Side-chain replacements in a nanobody against a MoaD/ThiS family protein

The target was a MoaD/ThiS family protein from Desulfurococcaceae, possibly a single domain of it, with this sequence: MRGFIVTVIVRFYGVLRDIISEKLELEVSGGEIPFTDLVGELLRRHPVLGKYIMLTERGVEVRGVTVLVNGRHIVFLGGDKALIRSGDIIDILPPLHGG

Its site combined hydrophobic strand and helix surfaces with neighbouring loops. The binder was a nanobody (VHH) that began as: QLQLQESGPGLVKPSETLSLTCTVSGGSVSSSDYYWGWIRQPPGKGLEWIGHIDHSGSTNYNPSLENRVTISVDTSKNQFSLKLSSVTAADTAVYYCARFTESDRGWFRVDVRGQGTLVTVSS

Modelled complex:
């Protein structure tokens, strides 16, 4: 085994689920990556996500979406620099909607 | 200045509904600049986001709780509330009501938090 292949699960909800999918599995080189790198891979696969999540010179910017890592809001985990590891489940929730 | 105060029962039986109210003073739940919601901290664990609601009544919930949670606003009382149905011991936590704001990069952050109230789920 030459390198580690880690799997990160990204789940999409509401309108995001409709335009992308319910979930994606992403393979990650090594043991962990910063959230900014995950966003880069997501945008490469699904440019339409750029309406909601952007990678800029200041880091990740979002428009109404909420990001959870294993049920915890990513801002509690370091935001852009939060480390994403194999087996992590990322939930991306769309902008607010009436219930 | 803005203050948030949680109220509600501290003890809830398994399978029943946990119900909390947050009273807002020094500000308005109708403000379009802010979001109102709930977070909790189970004993010995990190903060967990439950959900939030905006001035128009639009909600976002943690998917792990979505089937059991309702957040609502009562503008006439300047309050917002949490109902979490079918509780188990795993729902024992300190519950905080909170005002959320959006950062300049669009991230939701806890801006103001209540003192917290312990809710124990026990027979």
């Amino acid at each position: 085994m030459r390198g580690f292949i880690v799997t990160v699960i990204v789940r999409f909800y509401g309108v995001l689920r409709d335009i992308i999918s319910e979930k994606l599995e992403l393979e990650v080189s090594g043991g962990e990556i910063p959230f900014t790198d995950l966003v880069g891979e997501l945008l490469r696969r699904h440019p339409v996500l750029g309406k909601y999540i952007m990678l800029t010179e200041r880091g990740v910017e979002v428009r109404g979406v909420t990001v959870l890592v294993n049920g915890r809001h990513i801002v509690f985990l370091g935001g852009d620099k939060a480390l994403i590891r194999s087996g992590d489940i990322i939930d991306i929730l769309p902008p607010l909607h009436g219930g | 200045q803005l203050q948030l105060q949680e109220s509600g029962p501290g003890l809830v039986k398994p399978s029943e509904t946990l119900s909390l109210t947050c009273t807002v003073s020094g500000g308005s739940v109708s403000s379009s600049d802010y979001y109102w919601g709930w977070i909790r901290q189970p004993p010995g664990k990190g903060l967990e986001w439950i959900g939030h609601i905006d001035h128009s009544g639009s909600t976002n919930y943690n998917p792990s709780l979505e089937n059991r949670v309702t957040i609502s606003v009562d503008t006439s009382k300047n309050q917002f509330s949490l109902k979490l149905s079918s509780v188990t011991a795993a729902d024992t936590a300190v519950y905080y009501c909170a005002r959320f704001t959006e950062s300049d990069r669009g991230w939701f952050r806890v801006d103001v938090r209540g003192q917290g109230t312990l809710v124990t789920v026990s027979s």

Residues were numbered sequentially along each chain, not by an antibody scheme. All structures and all gains or losses in binding were computed, not measured.

In the starting model, the binder's CDR3 loop met a hydrophobic cluster of target F35, V60, V62, V67, I74 and V75, and the charged R58, E61 and D80. CDR1 and CDR2 gathered around target L96, while the framework covered target Y13, T66, L68, F76 and L93. Each mutant was made from, and compared with, the best design so far, called the template.

The replacement E102H changed a CDR3 glutamate that only grazed target G64. It was expected to make little difference, and the template was kept. Histidine grazed the same glycine, so neither side chain appeared to offer the target much.

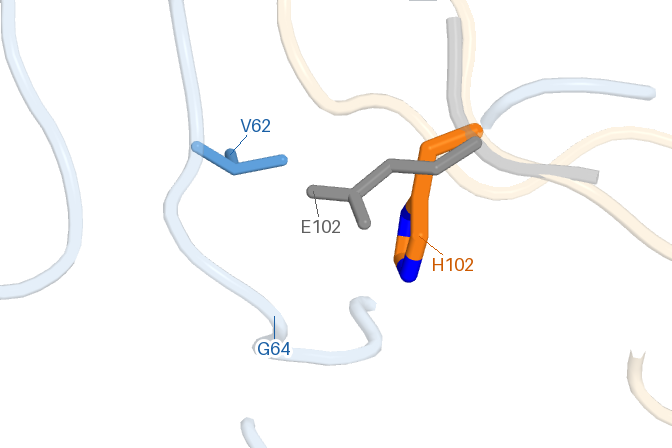
E102H beside target V62 and G64, with the old side chain in gray, the new one in orange and target residues in blue. These views use one predicted model apiece and draw its polar contacts as dashes; the text follows the consensus of the predictions, so the two can differ.

In CDR2, S58Q lengthened a serine that lay against target L96 and H97 and hydrogen-bonded to the G98 backbone. Predicted binding stayed about level, and serine was retained. Glutamine lost the bond and only brushed L96 and H97, suggesting that the serine's contacts contributed little.

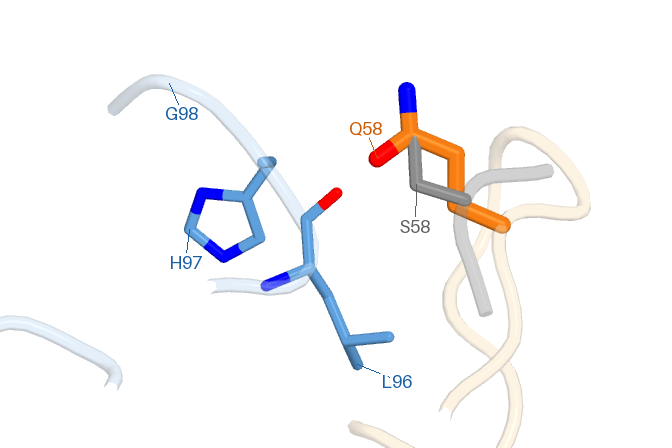
S58Q with target L96, H97 and G98.

F108L put leucine in place of a CDR3 phenylalanine in faint contact with target H73 and V75. This replacement was expected to help, and the mutant became the template. Leucine touched the same residues just as lightly, so the contacts did not explain the gain.

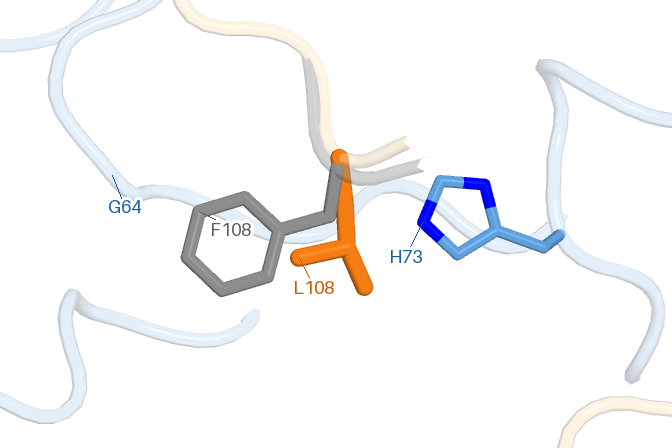
F108L near target G64 and H73.

W107L removed the CDR3 tryptophan that nestled among target F35, V60, V62, V67, I74 and V75 and hydrogen-bonded to the V60 backbone. It was expected to hurt severely and was dropped. The mutant could not be placed reliably on the target. Leucine, although hydrophobic, probably filled too little of the cluster, and its side chain could not donate a hydrogen bond.

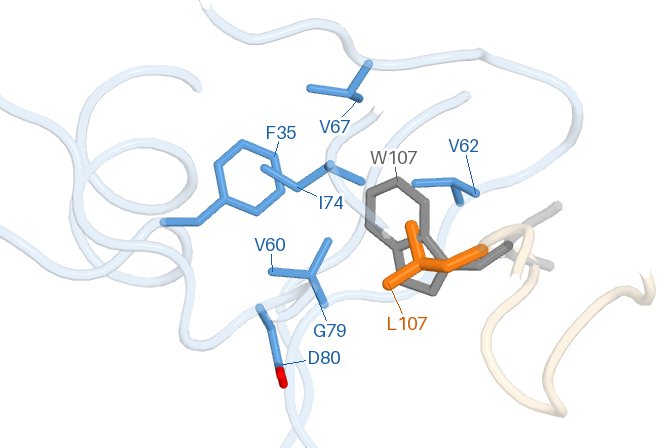
W107L among target F35, V60, V62, V67 and I74.

W107F offered the same hydrophobic cluster a smaller aromatic ring in place of the tryptophan. The change was expected to hurt, and W107 stayed. No dependable model of the complex emerged. The penalty was milder than with leucine, perhaps because a flat ring mimicked part of the indole, though without its full area or its NH donor.

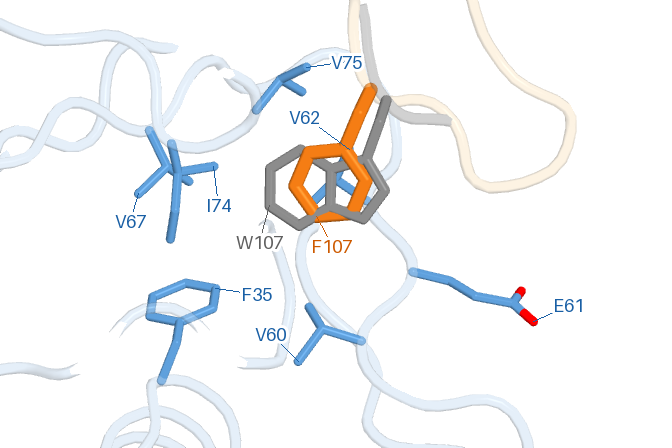
W107F among target F35, V60, V62, V67, I74 and V75.

S32R introduced a positive charge at a CDR1 serine with no persistent target contact. It was expected neither to help nor to hurt, and was not adopted. Arginine found no lasting partner either, consistent with a position outside the interface.

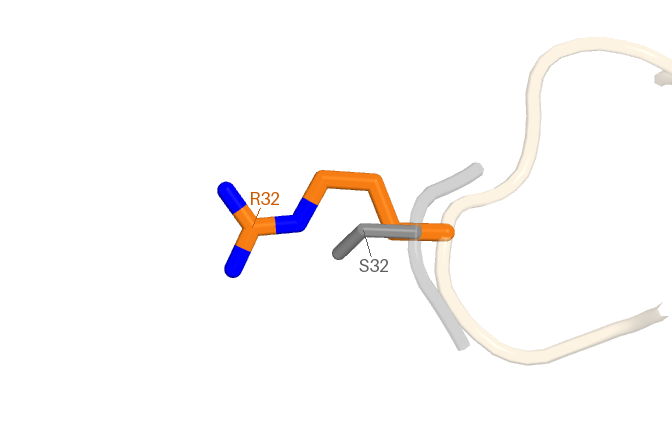
S32R, with no target residue close enough to be drawn.

N60V replaced a CDR2 asparagine that rested on target L93 and L96 and hydrogen-bonded to the P94 backbone. Expected binding was essentially unchanged, and the template stood. Valine gave up the bond but still met both leucines, so nonpolar contact may have compensated.

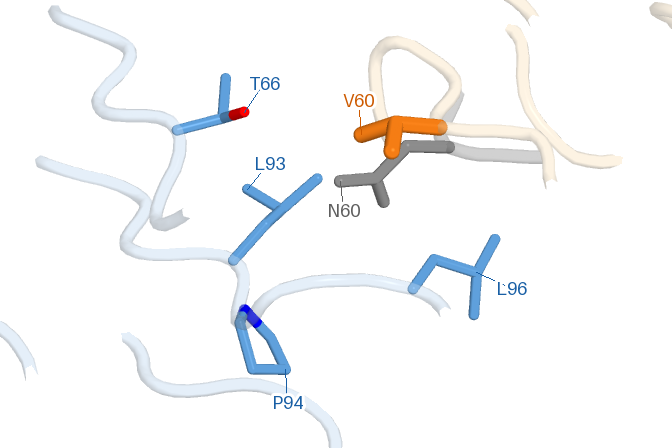
N60V with target T66, L93, P94 and L96.

E102I exchanged the CDR3 glutamate that skimmed target G64 for isoleucine. The replacement was expected to help and joined L108 in the template. Isoleucine made no stable target contact, while binder N60 switched its hydrogen bond from the target P94 backbone to T66. Since histidine had also removed the negative charge without benefit, the branched side chain may have acted through the shape of the loop.

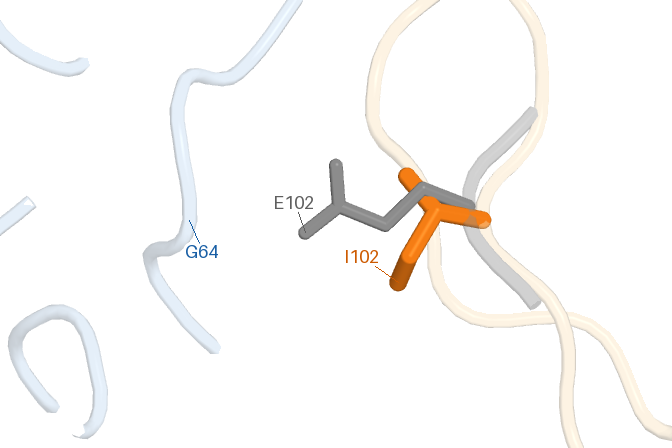
E102I near target G64.

R109D reversed the charge of a CDR3 arginine that had no regular partner on the target. It was expected to hurt, so arginine remained. Aspartate had no partner either, leaving the loss unexplained by contacts, although an effect on loop conformation or electrostatics was possible.

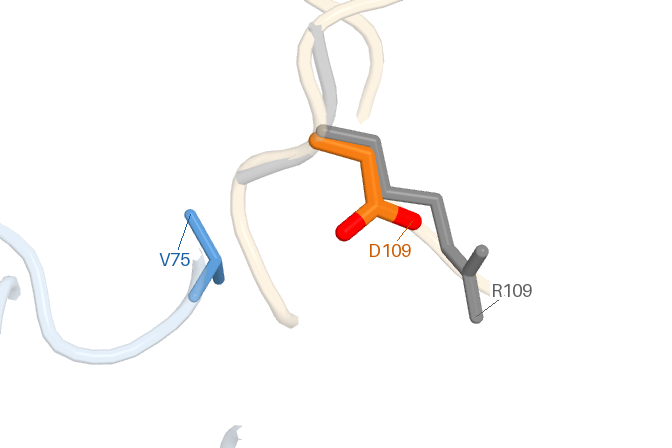
R109D near target V75.

S103D added a negative charge at a CDR3 serine that made no sustained contact with the target. The predicted effect was neutral, and the replacement was left out. Aspartate did not engage the target, and binder N60 lost its hydrogen bond to target T66, which suggested that this bond mattered little.

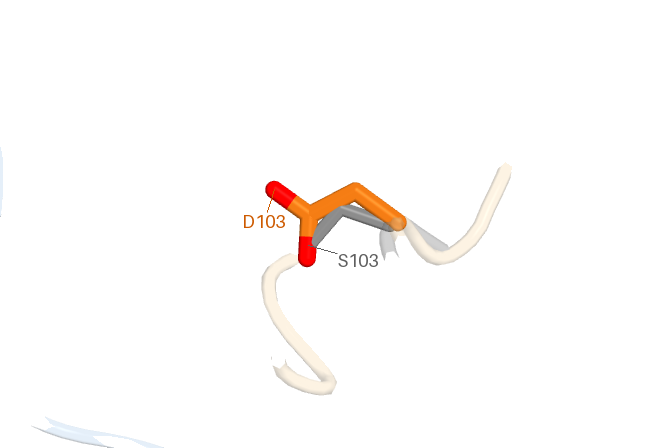
S103D, with no target residue near enough to be shown.

W107I placed a β-branched side chain where tryptophan had spanned the target's hydrophobic cluster and bonded to the V60 backbone. This was expected to hurt greatly, and the template was unchanged. The binding arrangement became uncertain. As with leucine, hydrophobicity alone seemed a poor substitute for a broad ring carrying a hydrogen-bond donor.

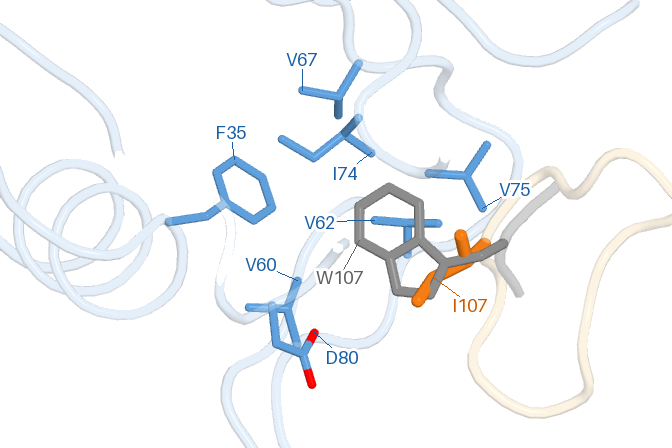
W107I among target F35, V60, V62, V67, I74 and V75.

Y35V, D54S and R105L were made together. Binder Y35 in CDR1 and D54 in CDR2 had flanked target L96. R105 in CDR3 had lain along target R58 and E61, hydrogen-bonded to the R58 and V62 backbones, and formed a salt bridge with D80. The combination was expected to hurt and was discarded.

Both smaller residues, V35 and S54, still reached target L96. L105 kept the packing and the main-chain bond to target V62 but lost the R58 bond and the salt bridge. Binder N60 returned from target T66 to P94 and L93. The arginine's lost polar contacts were a plausible cause, though no replacement was tested alone.

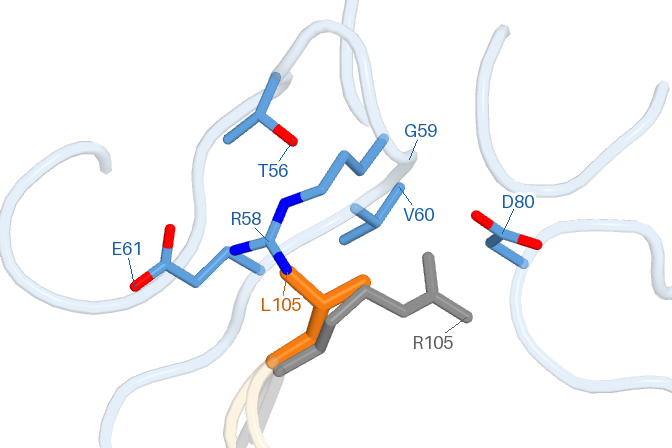
R105L with target R58, V60, E61 and D80.

Another mutant combined Y61W, D104Y and R105Y. Binder Y61 in CDR2 had scarcely reached target L93, whereas D104 and R105 had formed salt bridges with target R58 and D80, respectively. These replacements were expected to hurt badly, and none was kept. The complex could not be modelled with confidence. Trading both charge pairs for bulky rings may have been responsible, but a contribution from W61 could not be excluded.

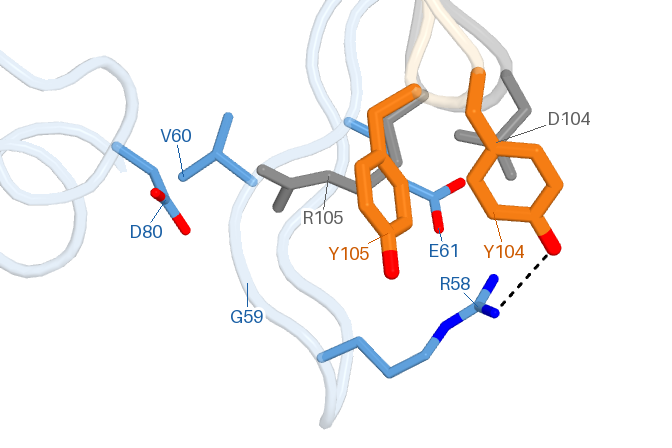
D104Y and R105Y with target R58, V60, E61 and D80.

Y35F, Y61L and W107G altered the tyrosine on target L96, the tyrosine grazing target L93 and the tryptophan in the hydrophobic cluster. Together they were expected to hurt heavily, and the template was retained. No reliable placement was found. Given the single replacements at binder position 107, removing that side chain was probably enough to account for the loss.

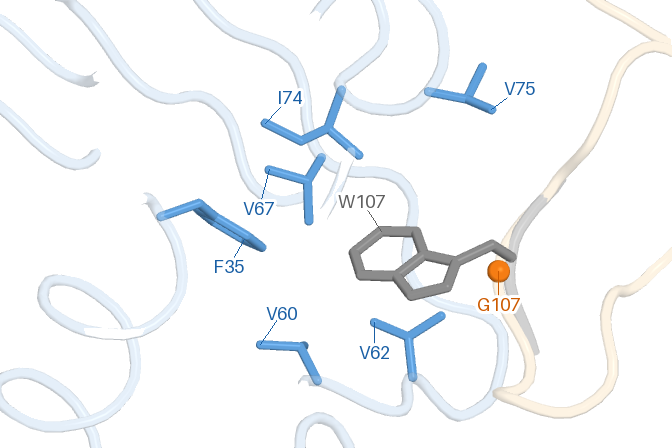
W107G among target F35, V60, V62, V67, I74 and V75.

H55D, N60I and V110I were introduced as a set. In CDR2, H55 had lacked a consistent target contact, while N60 had touched target L96 and hydrogen-bonded to T66. In CDR3, V110 had leaned on target F76. The set was expected to help, and all three entered the template.

D55 made no lasting contact, I60 lay against target L93 and L96, and I110 stayed on F76. The isoleucines may have covered these nonpolar surfaces more fully. No single replacement could be credited, however, and the neutral N60V result suggested that hydrophobicity at position 60 was not sufficient in itself.

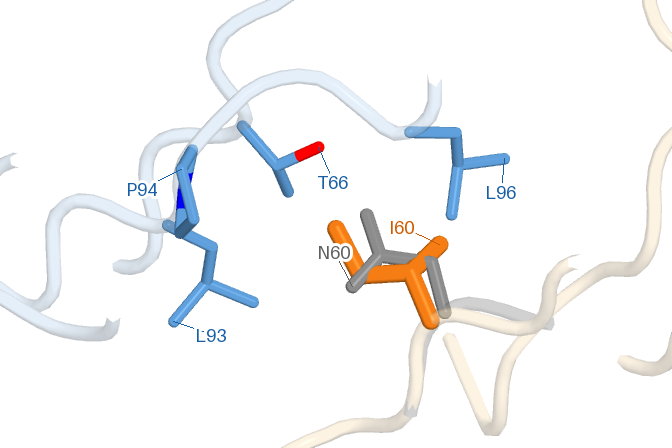
N60I with target T66, L93, P94 and L96.

D55N, L108V and I110H changed the noncontacting aspartate, the leucine that now rested on target H73, and the isoleucine on target F76. This combination was expected to hurt markedly and was set aside. N55 remained free of the target, V108 hydrogen-bonded to H73 through its backbone instead of packing there, and H110 still met F76. Binder D54 lost contact with target L96. A shorter side chain at 108 or a more polar one at 110 could each have contributed.

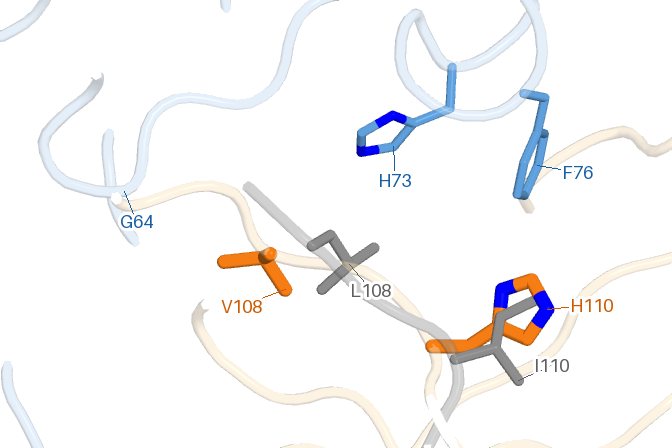
L108V and I110H with target G64, H73 and F76.

L108F restored the starting phenylalanine in place of the leucine against target H73. The reversal was expected to hurt sharply, and leucine was kept. The ring only skimmed target G64, T66, H73, V75 and L96. Binder D54 and S58 both lost their packing on L96, and a hydrogen bond from D54 to target H97 gave way to one from S58 to its backbone. In agreement with the earlier F108L result, the rigid ring seemed to fit less well, here perhaps also unsettling CDR2.

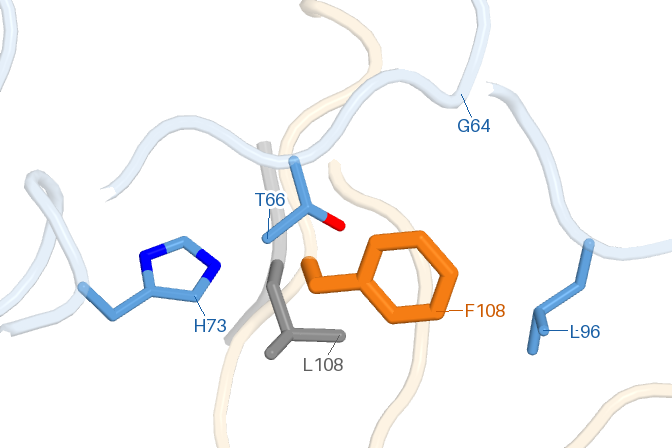
L108F with target G64, T66, H73 and L96.

L108R replaced the same leucine on target H73 with a long, charged side chain. It was expected to hurt and was not carried forward. Arginine lay against target G64 and hydrogen-bonded to its backbone and to T66. Binder L47 gained a backbone hydrogen bond to target R72, and binder P63 lost contact with target L68. The added bonds apparently did not repay the lost packing and the cost of drawing a charge out of water.

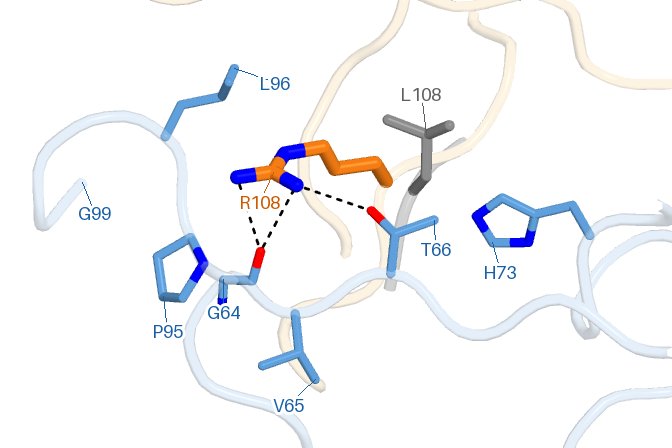
L108R with target G64, T66, H73 and L96.

Y35L, R105N and W107V shortened the tyrosine on target L96, the arginine paired with target D80 and the tryptophan in the hydrophobic cluster. They were expected to hurt severely, and the template stayed as it was. The mutant's position on the target was unresolved. Loss of the tryptophan was a likely cause, possibly compounded by removal of the arginine's charge.

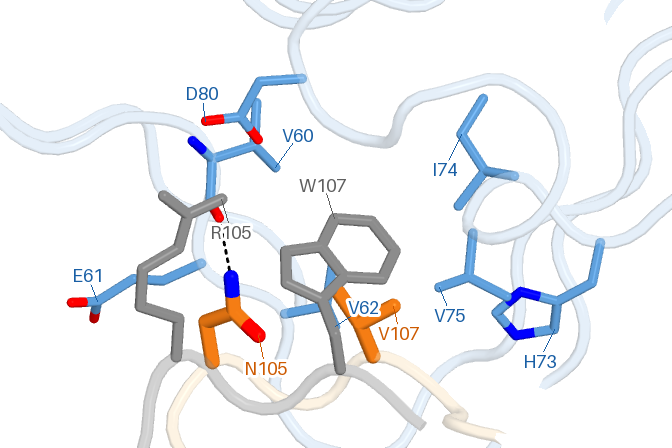
R105N and W107V with target V60, E61, V62, I74, V75 and D80.

The best design overall carried H55D, N60I, E102I, F108L and V110I. It was predicted to bind far better than the start, with moderate confidence in its modelled interface. Its sequence was: QLQLQESGPGLVKPSETLSLTCTVSGGSVSSSDYYWGWIRQPPGKGLEWIGHIDDSGSTIYNPSLENRVTISVDTSKNQFSLKLSSVTAADTAVYYCARFTISDRGWLRIDVRGQGTLVTVSS

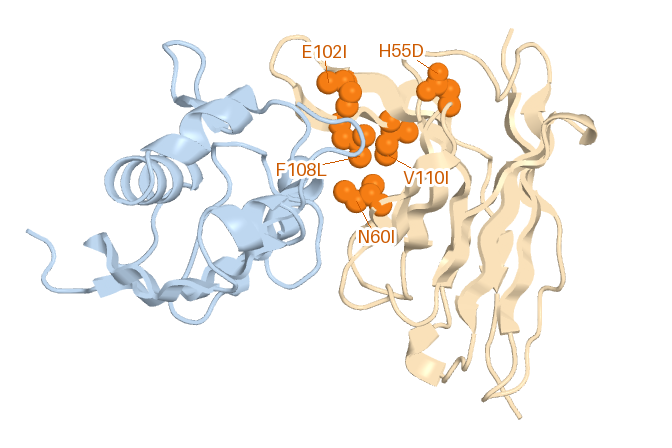
The whole final complex, with the target in pale blue, the binder in pale orange and side chains that differ from the start as orange spheres.

Above all, the predictions favored tryptophan at binder position 107, covering the target's hydrophobic cluster and bonding to the V60 backbone. Beside it they favored the charges of D104 and R105, facing target R58 and D80, although that evidence came only from combined replacements. At 108 they preferred leucine, against target H73, to either an aromatic ring or a long cation. Isoleucines at 60, on target L93 and L96, and at 110, on target F76, were favored as a set with D55.

The favored interface also kept binder Y35, D54 and S58 around target L96, along with the untested framework contacts of I39, L47, W49, N62 and P63. Away from direct contact, the predictions preferred isoleucine at 102 and were indifferent to the replacements tried at 32 and 103. They argued against shrinking W107, giving up the CDR3 salt bridges, placing aspartate at 109, or trading aliphatic packing at 108 for extra hydrogen bonds.